Scientist: This site on an Enterobacteriaceae DUF5405 family protein mixes greasy helical surface with acidic and basic side chains. How does an antibody Fv cover the first while satisfying the charges?

The target is MDLQETALLNNWLKVVVLSNGDLALKDLTRDKETGNKVESVIAIYSNQLNLLADMGNLLVKRAIYLKQITSFDDFAKLNEEFSATCRAELNKLNA

The starting Fv is VH: QVQLVQSGAEVKKPGASVKVSCKASGYTSLLGYYHWVRQAPGQGLEWMGYIAPLSGVTNYHQNFKDRVTMTRDTSISTAYMELSRLRSDDTAVYYCARQTSGFFTINYLYPWGQGTTVTVSS VL: DIVMSQSPSSLSASVGDRVTITCKSSQSLLDEDRYEYLLAWYQQKPGKSPKLLIYWHDDRASGVPDRFSGSGSGTDFTLTISSLQPEDFATYYCQQEKDGYTFGQGTKLEIK

The two are predicted to dock like this:
Amino acid sequence: MDLQETALLNNWLKVVVLSNGDLALKDLTRDKETGNKVESVIAIYSNQLNLLADMGNLLVKRAIYLKQITSFDDFAKLNEEFSATCRAELNKLNA
Amino acid sequence: QVQLVQSGAEVKKPGASVKVSCKASGYTSLLGYYHWVRQAPGQGLEWMGYIAPLSGVTNYHQNFKDRVTMTRDTSISTAYMELSRLRSDDTAVYYCARQTSGFFTINYLYPWGQGTTVTVSS
Amino acid sequence: DIVMSQSPSSLSASVGDRVTITCKSSQSLLDEDRYEYLLAWYQQKPGKSPKLLIYWHDDRASGVPDRFSGSGSGTDFTLTISSLQPEDFATYYCQQEKDGYTFGQGTKLEIK
Repeated sequence: MDLQETALLNNWLKVVVLSNGDLALKDLTRDKETGNKVESVIAIYSNQLNLLADMGNLLVKRAIYLKQITSFDDFAKLNEEFSATCRAELNKLNA
Repeated sequence: QVQLVQSGAEVKKPGASVKVSCKASGYTSLLGYYHWVRQAPGQGLEWMGYIAPLSGVTNYHQNFKDRVTMTRDTSISTAYMELSRLRSDDTAVYYCARQTSGFFTINYLYPWGQGTTVTVSS
Repeated sequence: DIVMSQSPSSLSASVGDRVTITCKSSQSLLDEDRYEYLLAWYQQKPGKSPKLLIYWHDDRASGVPDRFSGSGSGTDFTLTISSLQPEDFATYYCQQEKDGYTFGQGTKLEIK
């Protein structure tokens, strides 16, 4: 595996920078039969913005499932937080 | 960097109610839950329930369901737990704990507040 | 309601000892979506808030020493301290996170 750089996002996800510069979003789980930890590639991106879009989708779906949001107003507030978080992370990289 | 600061100790009589606050300082996500856990003197930890700060959805343990109310005010990053019809065996330290599931966080119960001592005596 | 049972209720040990604490749940703690066991271990010292040690039965929390490890499956789980240090004398709790967030009754670890 040509791992250049990794970032653990949370208990469930990580991002790996591949040797060609693409970004892999990986799901962190276990093998059903062996119980061993496994990483599964969810998607590979040549564009950082496409990665951020799919991360936002996964977050929203999880928040709905966990009943952390239950209304359109809640959804709007969550997207405001996501946008602010992404801006803060970009500012750290440009500093 | 996130801290949970709880309201001060309370002394109550049987039959009264108590409301404990838990204020989050530092960066706080709207995602996740505030949990409430109590501990009677010399006893173990007892989970009471949680509230989702964004939606207001609650989940109460059956032992408290008819006496506890959990609320929040997201504008001041504060969660509240109110326990009514107090009995002497409600004497305990009451903890809040944050379970976050934000974009760049590990999802487990951290941090915990310092605890609020509630004494119920006649 | 998932009932959690810890054993022993208390134990005495010396610095350098290997210590094991067990936790048993009334139902499997397996999350069938991710195939993780939804169990955590906490350490609590007198007058202090609990401190997370282990999440998802065997994942060590940030800053927790390597001497702490979790193991188990299904309904049976173990916390192991491989070489006991003076700062490890405390009460330890397991907690299930599958249906509610209920705790075991605790195990008090005392210096011999």

Colleague: Its heavy loops mainly meet the helices, while its light loops pair with charged strand residues. All structures and binding outcomes here are computational estimates, not measurements. Numbering is sequential along each chain, and residues not marked heavy or light belong to the target.

Scientist: What happens with heavy p.Ser101Asn, p.Phe103Ile and p.Thr105Tyr?

Colleague: This CDR-H3 mutant ranks about level with the start, which remains the running best. Heavy Ile103 keeps the ring's packing against Leu59 but loses Glu81, Phe82 and Thr85. Heavy Asn101 drops a hydrogen bond to Gln68, and heavy Tyr105 only grazes Asn10. The contacts don't explain this tolerance.

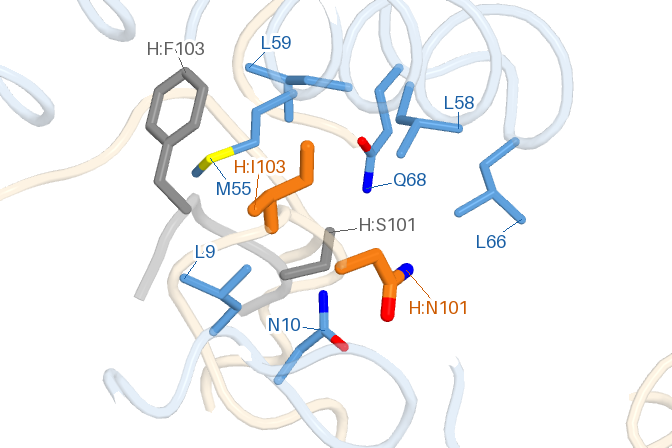
Heavy p.Phe103Ile and p.Ser101Asn near target Leu59 and Gln68, with old side chains gray, new ones orange and target residues blue. The close-ups each come from a single predicted structure, whose polar contacts are dashed; the text counts only contacts that most of the models share.

Scientist: And heavy p.Leu54Asp and p.Ser55Arg with light p.Tyr35Gln?

Colleague: That ranks far worse, with no reliable pose. In CDR-H2, heavy Leu54 originally lies against Ile69, Asp74 and Lys77, while heavy Ser55 hydrogen-bonds to the backbone of Lys67 and Gln68. Charge and bulk may fit poorly there. Light Tyr35's packing against Arg30 and Lys32 is also at stake.

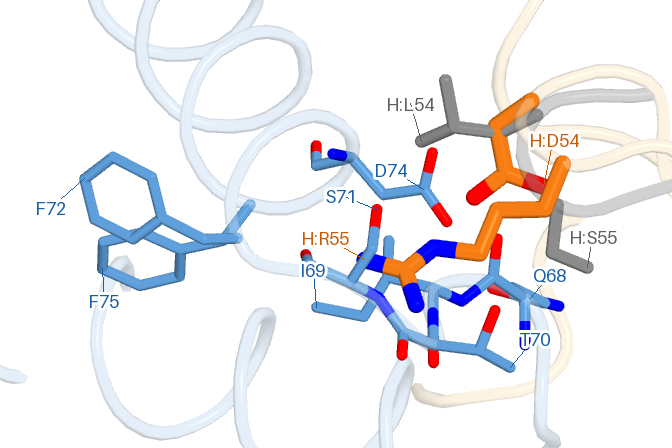
Heavy p.Ser55Arg and p.Leu54Asp, laid onto the earlier pose, near target Gln68, Ile69 and Asp74.

Scientist: What about heavy p.Gly32His, p.Ala52Lys and p.Asn107Gln?

Colleague: They are predicted to impair binding greatly. The original residues just brush Lys67, Gln68 or Asn11. Every replacement is larger, so crowding is plausible, but the pose is too uncertain to tell.

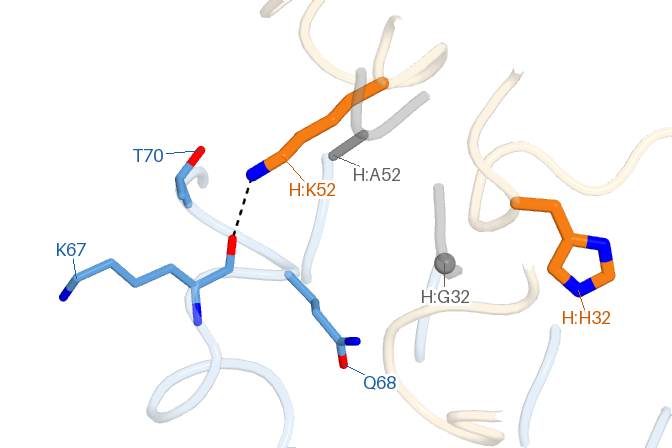
Heavy p.Ala52Lys and p.Gly32His beside target Lys67, Gln68 and Thr70.

Scientist: How about heavy p.Val57Gln and p.Ile106His with light p.Arg34Val?

Colleague: It ranks worse. Light Arg34, in CDR-L1, rests against Trp12, forms a salt bridge with Asp27 and hydrogen-bonds along Leu28 to Arg30. Short, uncharged valine keeps none of this. Heavy Gln57 adds Thr70 packing and heavy residue 106 shifts from Asn10 to Asn11, so the blame may be shared.

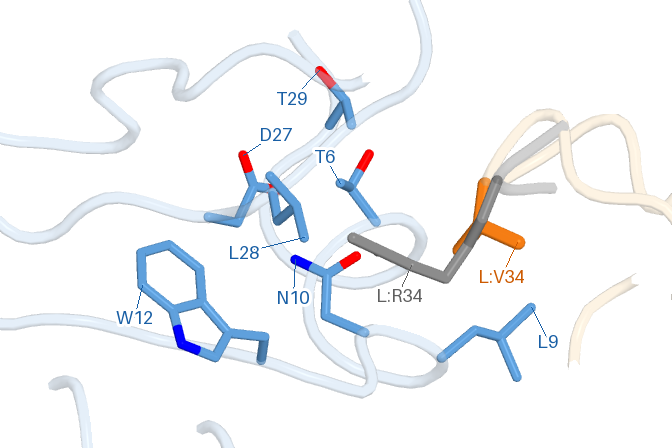
Light p.Arg34Val near target Trp12 and Asp27.

Scientist: And heavy p.Ala52Gly and p.Tyr110Met with light p.Arg34Lys?

Colleague: This also ranks worse. Light Lys34 preserves the Asp27 salt bridge but loses the Leu28 and Thr29 hydrogen bonds. Neither new heavy residue steadily touches the target. Elsewhere, heavy Leu31 loses Leu59 while light Asp31 pairs with Arg62, leaving no clear cause.

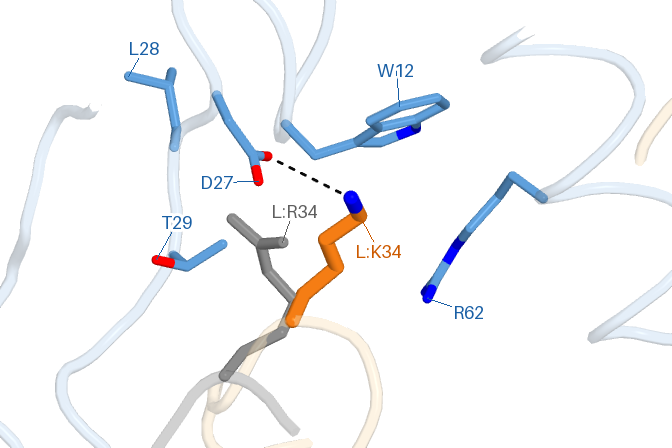
Light p.Arg34Lys with target Trp12, Asp27 and Arg62.

Scientist: What do heavy p.Tyr33Gly and p.Ser55Thr do with light p.Arg34Tyr?

Colleague: Predicted binding is greatly impaired, and no trustworthy pose emerges. Heavy Tyr33, in CDR-H1, normally hydrogen-bonds to Leu66's backbone and leans on Gln68. All three changes alter residues that bond to target backbone, so the cost may be cumulative.

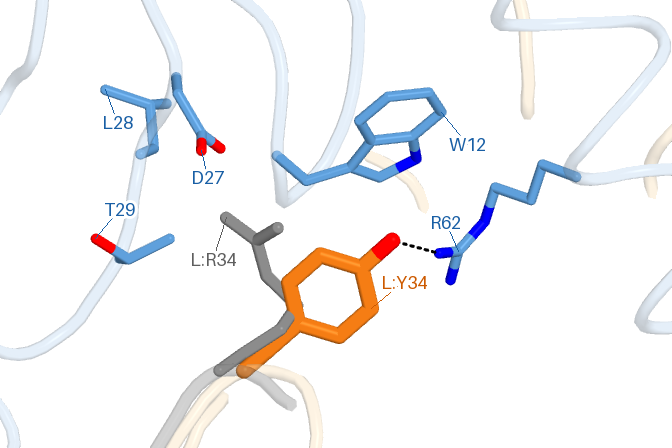
Light p.Arg34Tyr near target Trp12, Asp27 and Arg62.

Scientist: And heavy p.Tyr33Val, p.Phe103Glu and p.Asn107Thr?

Colleague: The mutant ranks far worse and cannot be placed reliably. Glutamate brings a charge where the ring meets Leu59 and Phe82. Burying a carboxylate there is probably costly, though the other changes may contribute.

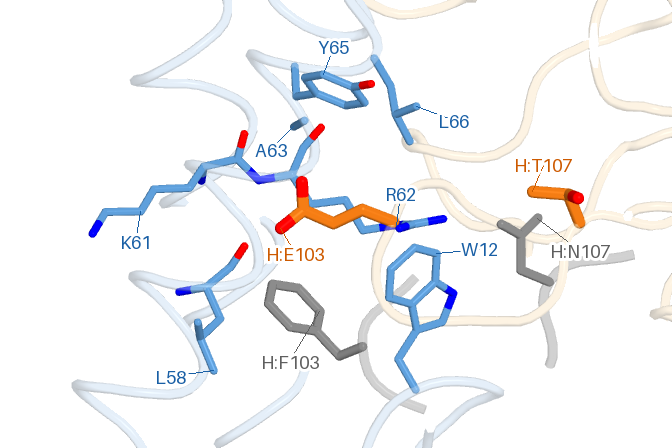
Heavy p.Phe103Glu and p.Asn107Thr, laid onto the earlier pose, near target Trp12, Leu58 and Arg62.

Scientist: What of heavy p.Tyr33Lys with light p.Tyr55Phe and p.Asp59Asn?

Colleague: It ranks worse, and its contacts are uncertain. Light Asp59, in CDR-L2, originally forms a salt bridge with Lys37, which neutral asparagine cannot reproduce. The ring against Gln68 also goes, whereas light Tyr55, in the framework, only skims Asn11 to begin with.

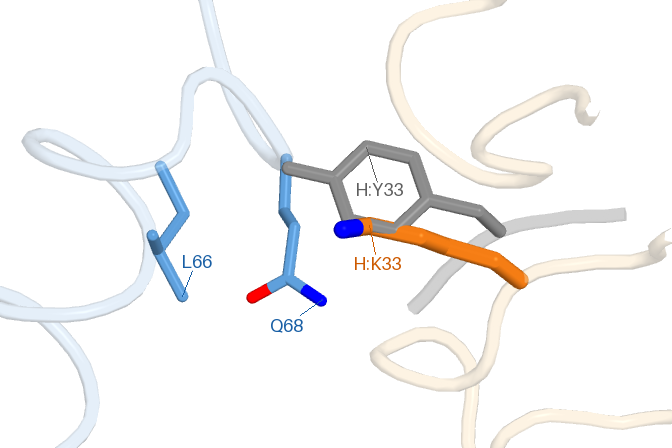
Heavy p.Tyr33Lys beside target Leu66 and Gln68.

Scientist: And heavy p.Tyr33Asp and p.Ile106Thr with light p.Arg34Lys?

Colleague: The ranking hardly moves. Heavy Asp33 loses the Leu66 hydrogen bond, heavy Thr106 loosens contact with Asn10, and light Lys34 still pairs with Asp27. So heavy Tyr33 appears dispensable, at least in this combination.

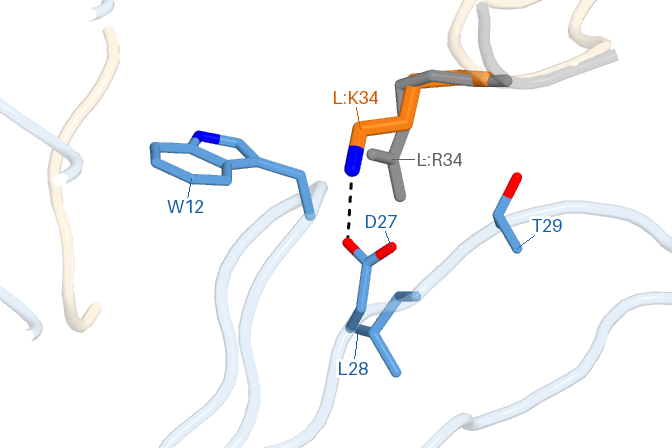
Light p.Arg34Lys near target Asp27 and Thr29.

Scientist: How do heavy p.Leu31Ile and p.Gly32Lys fare with light p.Arg34Tyr?

Colleague: About the same as the start. Heavy Ile31 keeps Leu78, loses Leu59 and bonds to Gln68 through its own backbone, while heavy Lys32 finds no steady partner. Light Tyr34 retains only Trp12 packing, suggesting that the Asp27 salt bridge isn't essential.

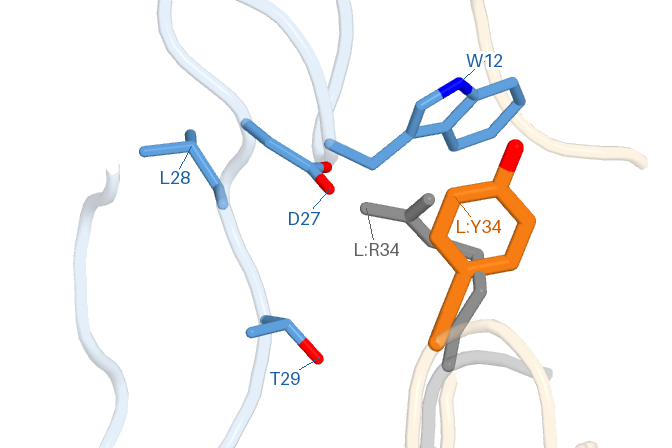
Light p.Arg34Tyr beside target Trp12 and Asp27.

Scientist: And heavy p.Leu31Ile and p.Ser55Arg with light p.Asp59Trp?

Colleague: That ranks far worse, without a dependable pose. Tryptophan cannot pair with Lys37's charge, and arginine may crowd the backbone that heavy Ser55 approaches closely. The start is still the running best.

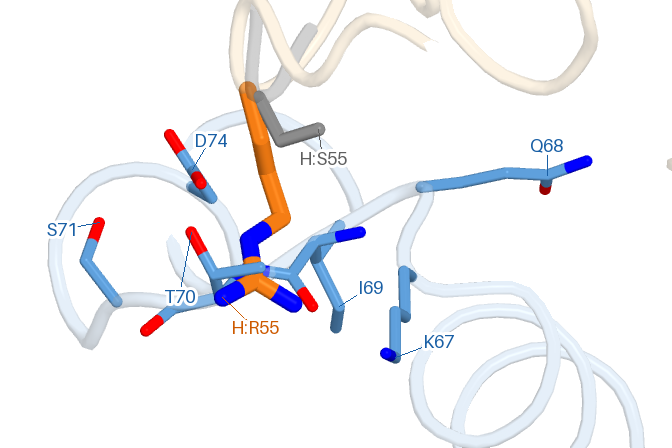
Heavy p.Ser55Arg, laid onto the earlier pose, near target Lys67, Gln68 and Ile69.

Scientist: What about heavy p.Leu31Ala and p.Asn107Asp with light p.Arg34Lys?

Colleague: This ranks better and becomes the running best, so all three changes carry forward. Where asparagine merely brushes Asn11, heavy Asp107 hydrogen-bonds to it through its backbone and forms a salt bridge with Arg62. Heavy Ala31 gives up leucine's packing, but neighbouring heavy Gly32 gains a backbone bond to Gln68. Light Lys34 keeps Trp12 and Asp27. Since that lysine also appears in worse and level mutants, the heavy changes are likelier contributors, though neither is isolated.

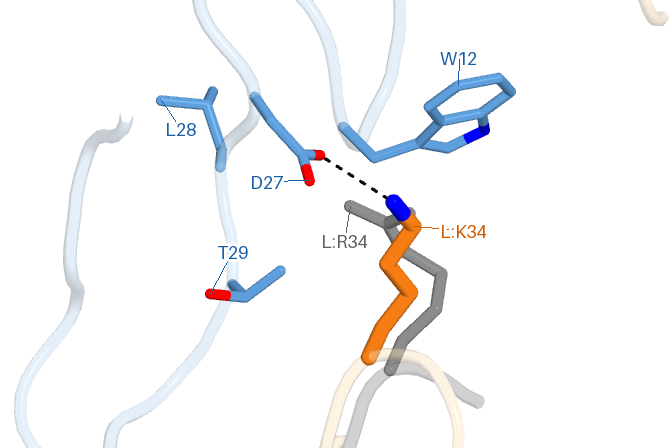
Light p.Arg34Lys with target Trp12, Asp27 and Leu28.

Scientist: From there, what do heavy p.Leu30Met and p.Phe103Gln do with light p.Asp59Asn?

Colleague: They are predicted to impair binding sharply. In the running best, heavy Phe103 nestles among Leu9, Leu13, Met55, Leu59 and Phe82. Polar glutamine reaches only Leu59 and Arg62, probably a poor substitute. Heavy Asp107 loses both its bonds, heavy Met30 loses packing against Glu81, and light Asn59 reduces the Lys37 salt bridge to a hydrogen bond.

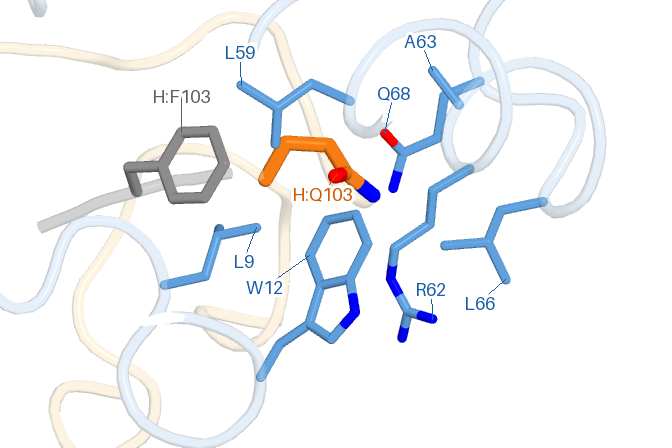
Heavy p.Phe103Gln, with the old binder laid onto the new pose, near target Leu9, Leu59 and Arg62.

Scientist: And heavy p.Ala52Ser and p.Phe103Val with light p.Tyr35Asn?

Colleague: Again it ranks far worse. Heavy Val103 touches Glu81, Phe82 and Thr85 but misses the leucines and Met55, so it may be too short despite being hydrophobic. Light Asn35 loses the tyrosine's packing, heavy Ser52 stays marginal, and heavy Leu30 and heavy Gly32 lose their backbone hydrogen bonds.

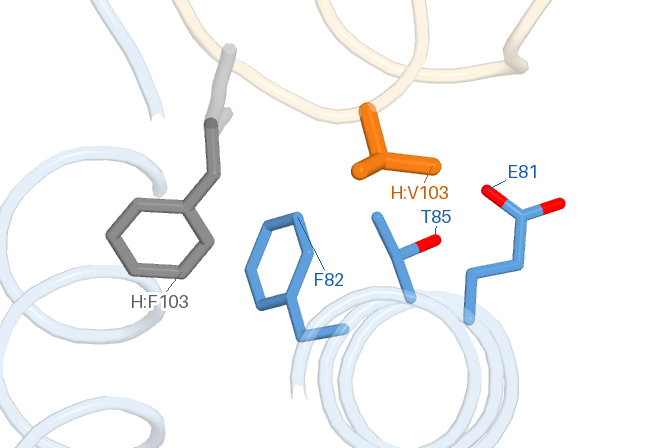
Heavy p.Phe103Val, with the old binder laid onto the new pose, near target Glu81, Phe82 and Thr85.

Scientist: What happens with heavy p.Gly32Ala, p.Thr100Asp and p.Ser101Leu?

Colleague: They are predicted to improve binding, giving a new running best. Heavy Leu101 trades serine's Gln68 hydrogen bond for packing against Leu66 and Gln68, and its backbone bonds to Arg62. Heavy Ala32 loses its Gln68 bond, and heavy residue 100 still makes no steady contact. Elsewhere, heavy Phe104 gains Leu90 while heavy Phe103 loses Leu13. Added nonpolar burial may outweigh the losses, but no change is tested alone.

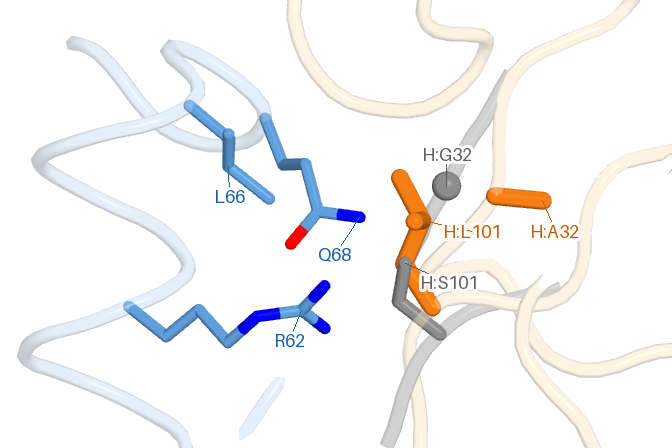
Heavy p.Ser101Leu and p.Gly32Ala beside target Arg62, Leu66 and Gln68.

Scientist: Which design is best overall?

Colleague: That one, which ranks far better than the start and has a confidently predicted interface. It carries heavy p.Leu31Ala, p.Gly32Ala, p.Thr100Asp, p.Ser101Leu and p.Asn107Asp, plus light p.Arg34Lys.

Its sequence is VH: QVQLVQSGAEVKKPGASVKVSCKASGYTSLAAYYHWVRQAPGQGLEWMGYIAPLSGVTNYHQNFKDRVTMTRDTSISTAYMELSRLRSDDTAVYYCARQDLGFFTIDYLYPWGQGTTVTVSS VL: DIVMSQSPSSLSASVGDRVTITCKSSQSLLDEDKYEYLLAWYQQKPGKSPKLLIYWHDDRASGVPDRFSGSGSGTDFTLTISSLQPEDFATYYCQQEKDGYTFGQGTKLEIK

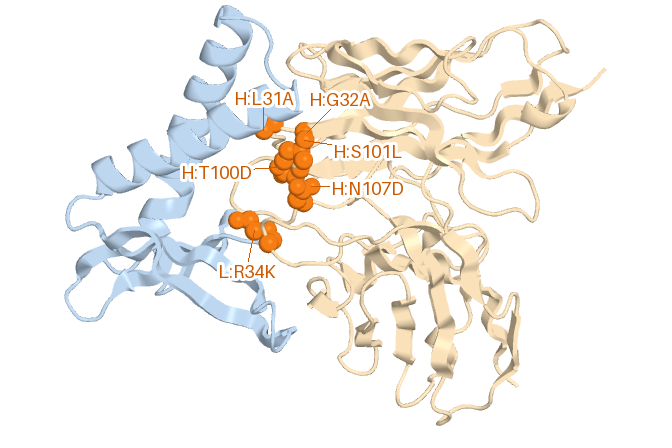
The whole final complex, with the target pale blue, the binder pale orange and side chains that differ from the start as orange spheres.

Scientist: So what does this target want from a binder?

Colleague: The predictions favor a hydrophobic CDR-H3: heavy Phe103 against Met55, Leu59 and Phe82, heavy Phe104 reaching Leu9 and Leu90, and heavy Leu101 on Leu66. Nearby, they favor nonpolar heavy Leu54 on Ile69 and small heavy Ser55 bonding to the target's loop backbone. Complementary charges surround this: heavy Asp107 for Arg62, and light Glu36, light Asp58 and light Asp59 for Arg30 and Lys37. Light Lys34 meets Asp27, although that position shows some latitude.

They disfavor enlarging heavy residue 55, removing the charge at light 59, or putting polar or short side chains at heavy 103, where isoleucine is tolerated in one combination. Because the changes always come in groups, each preference remains an inference.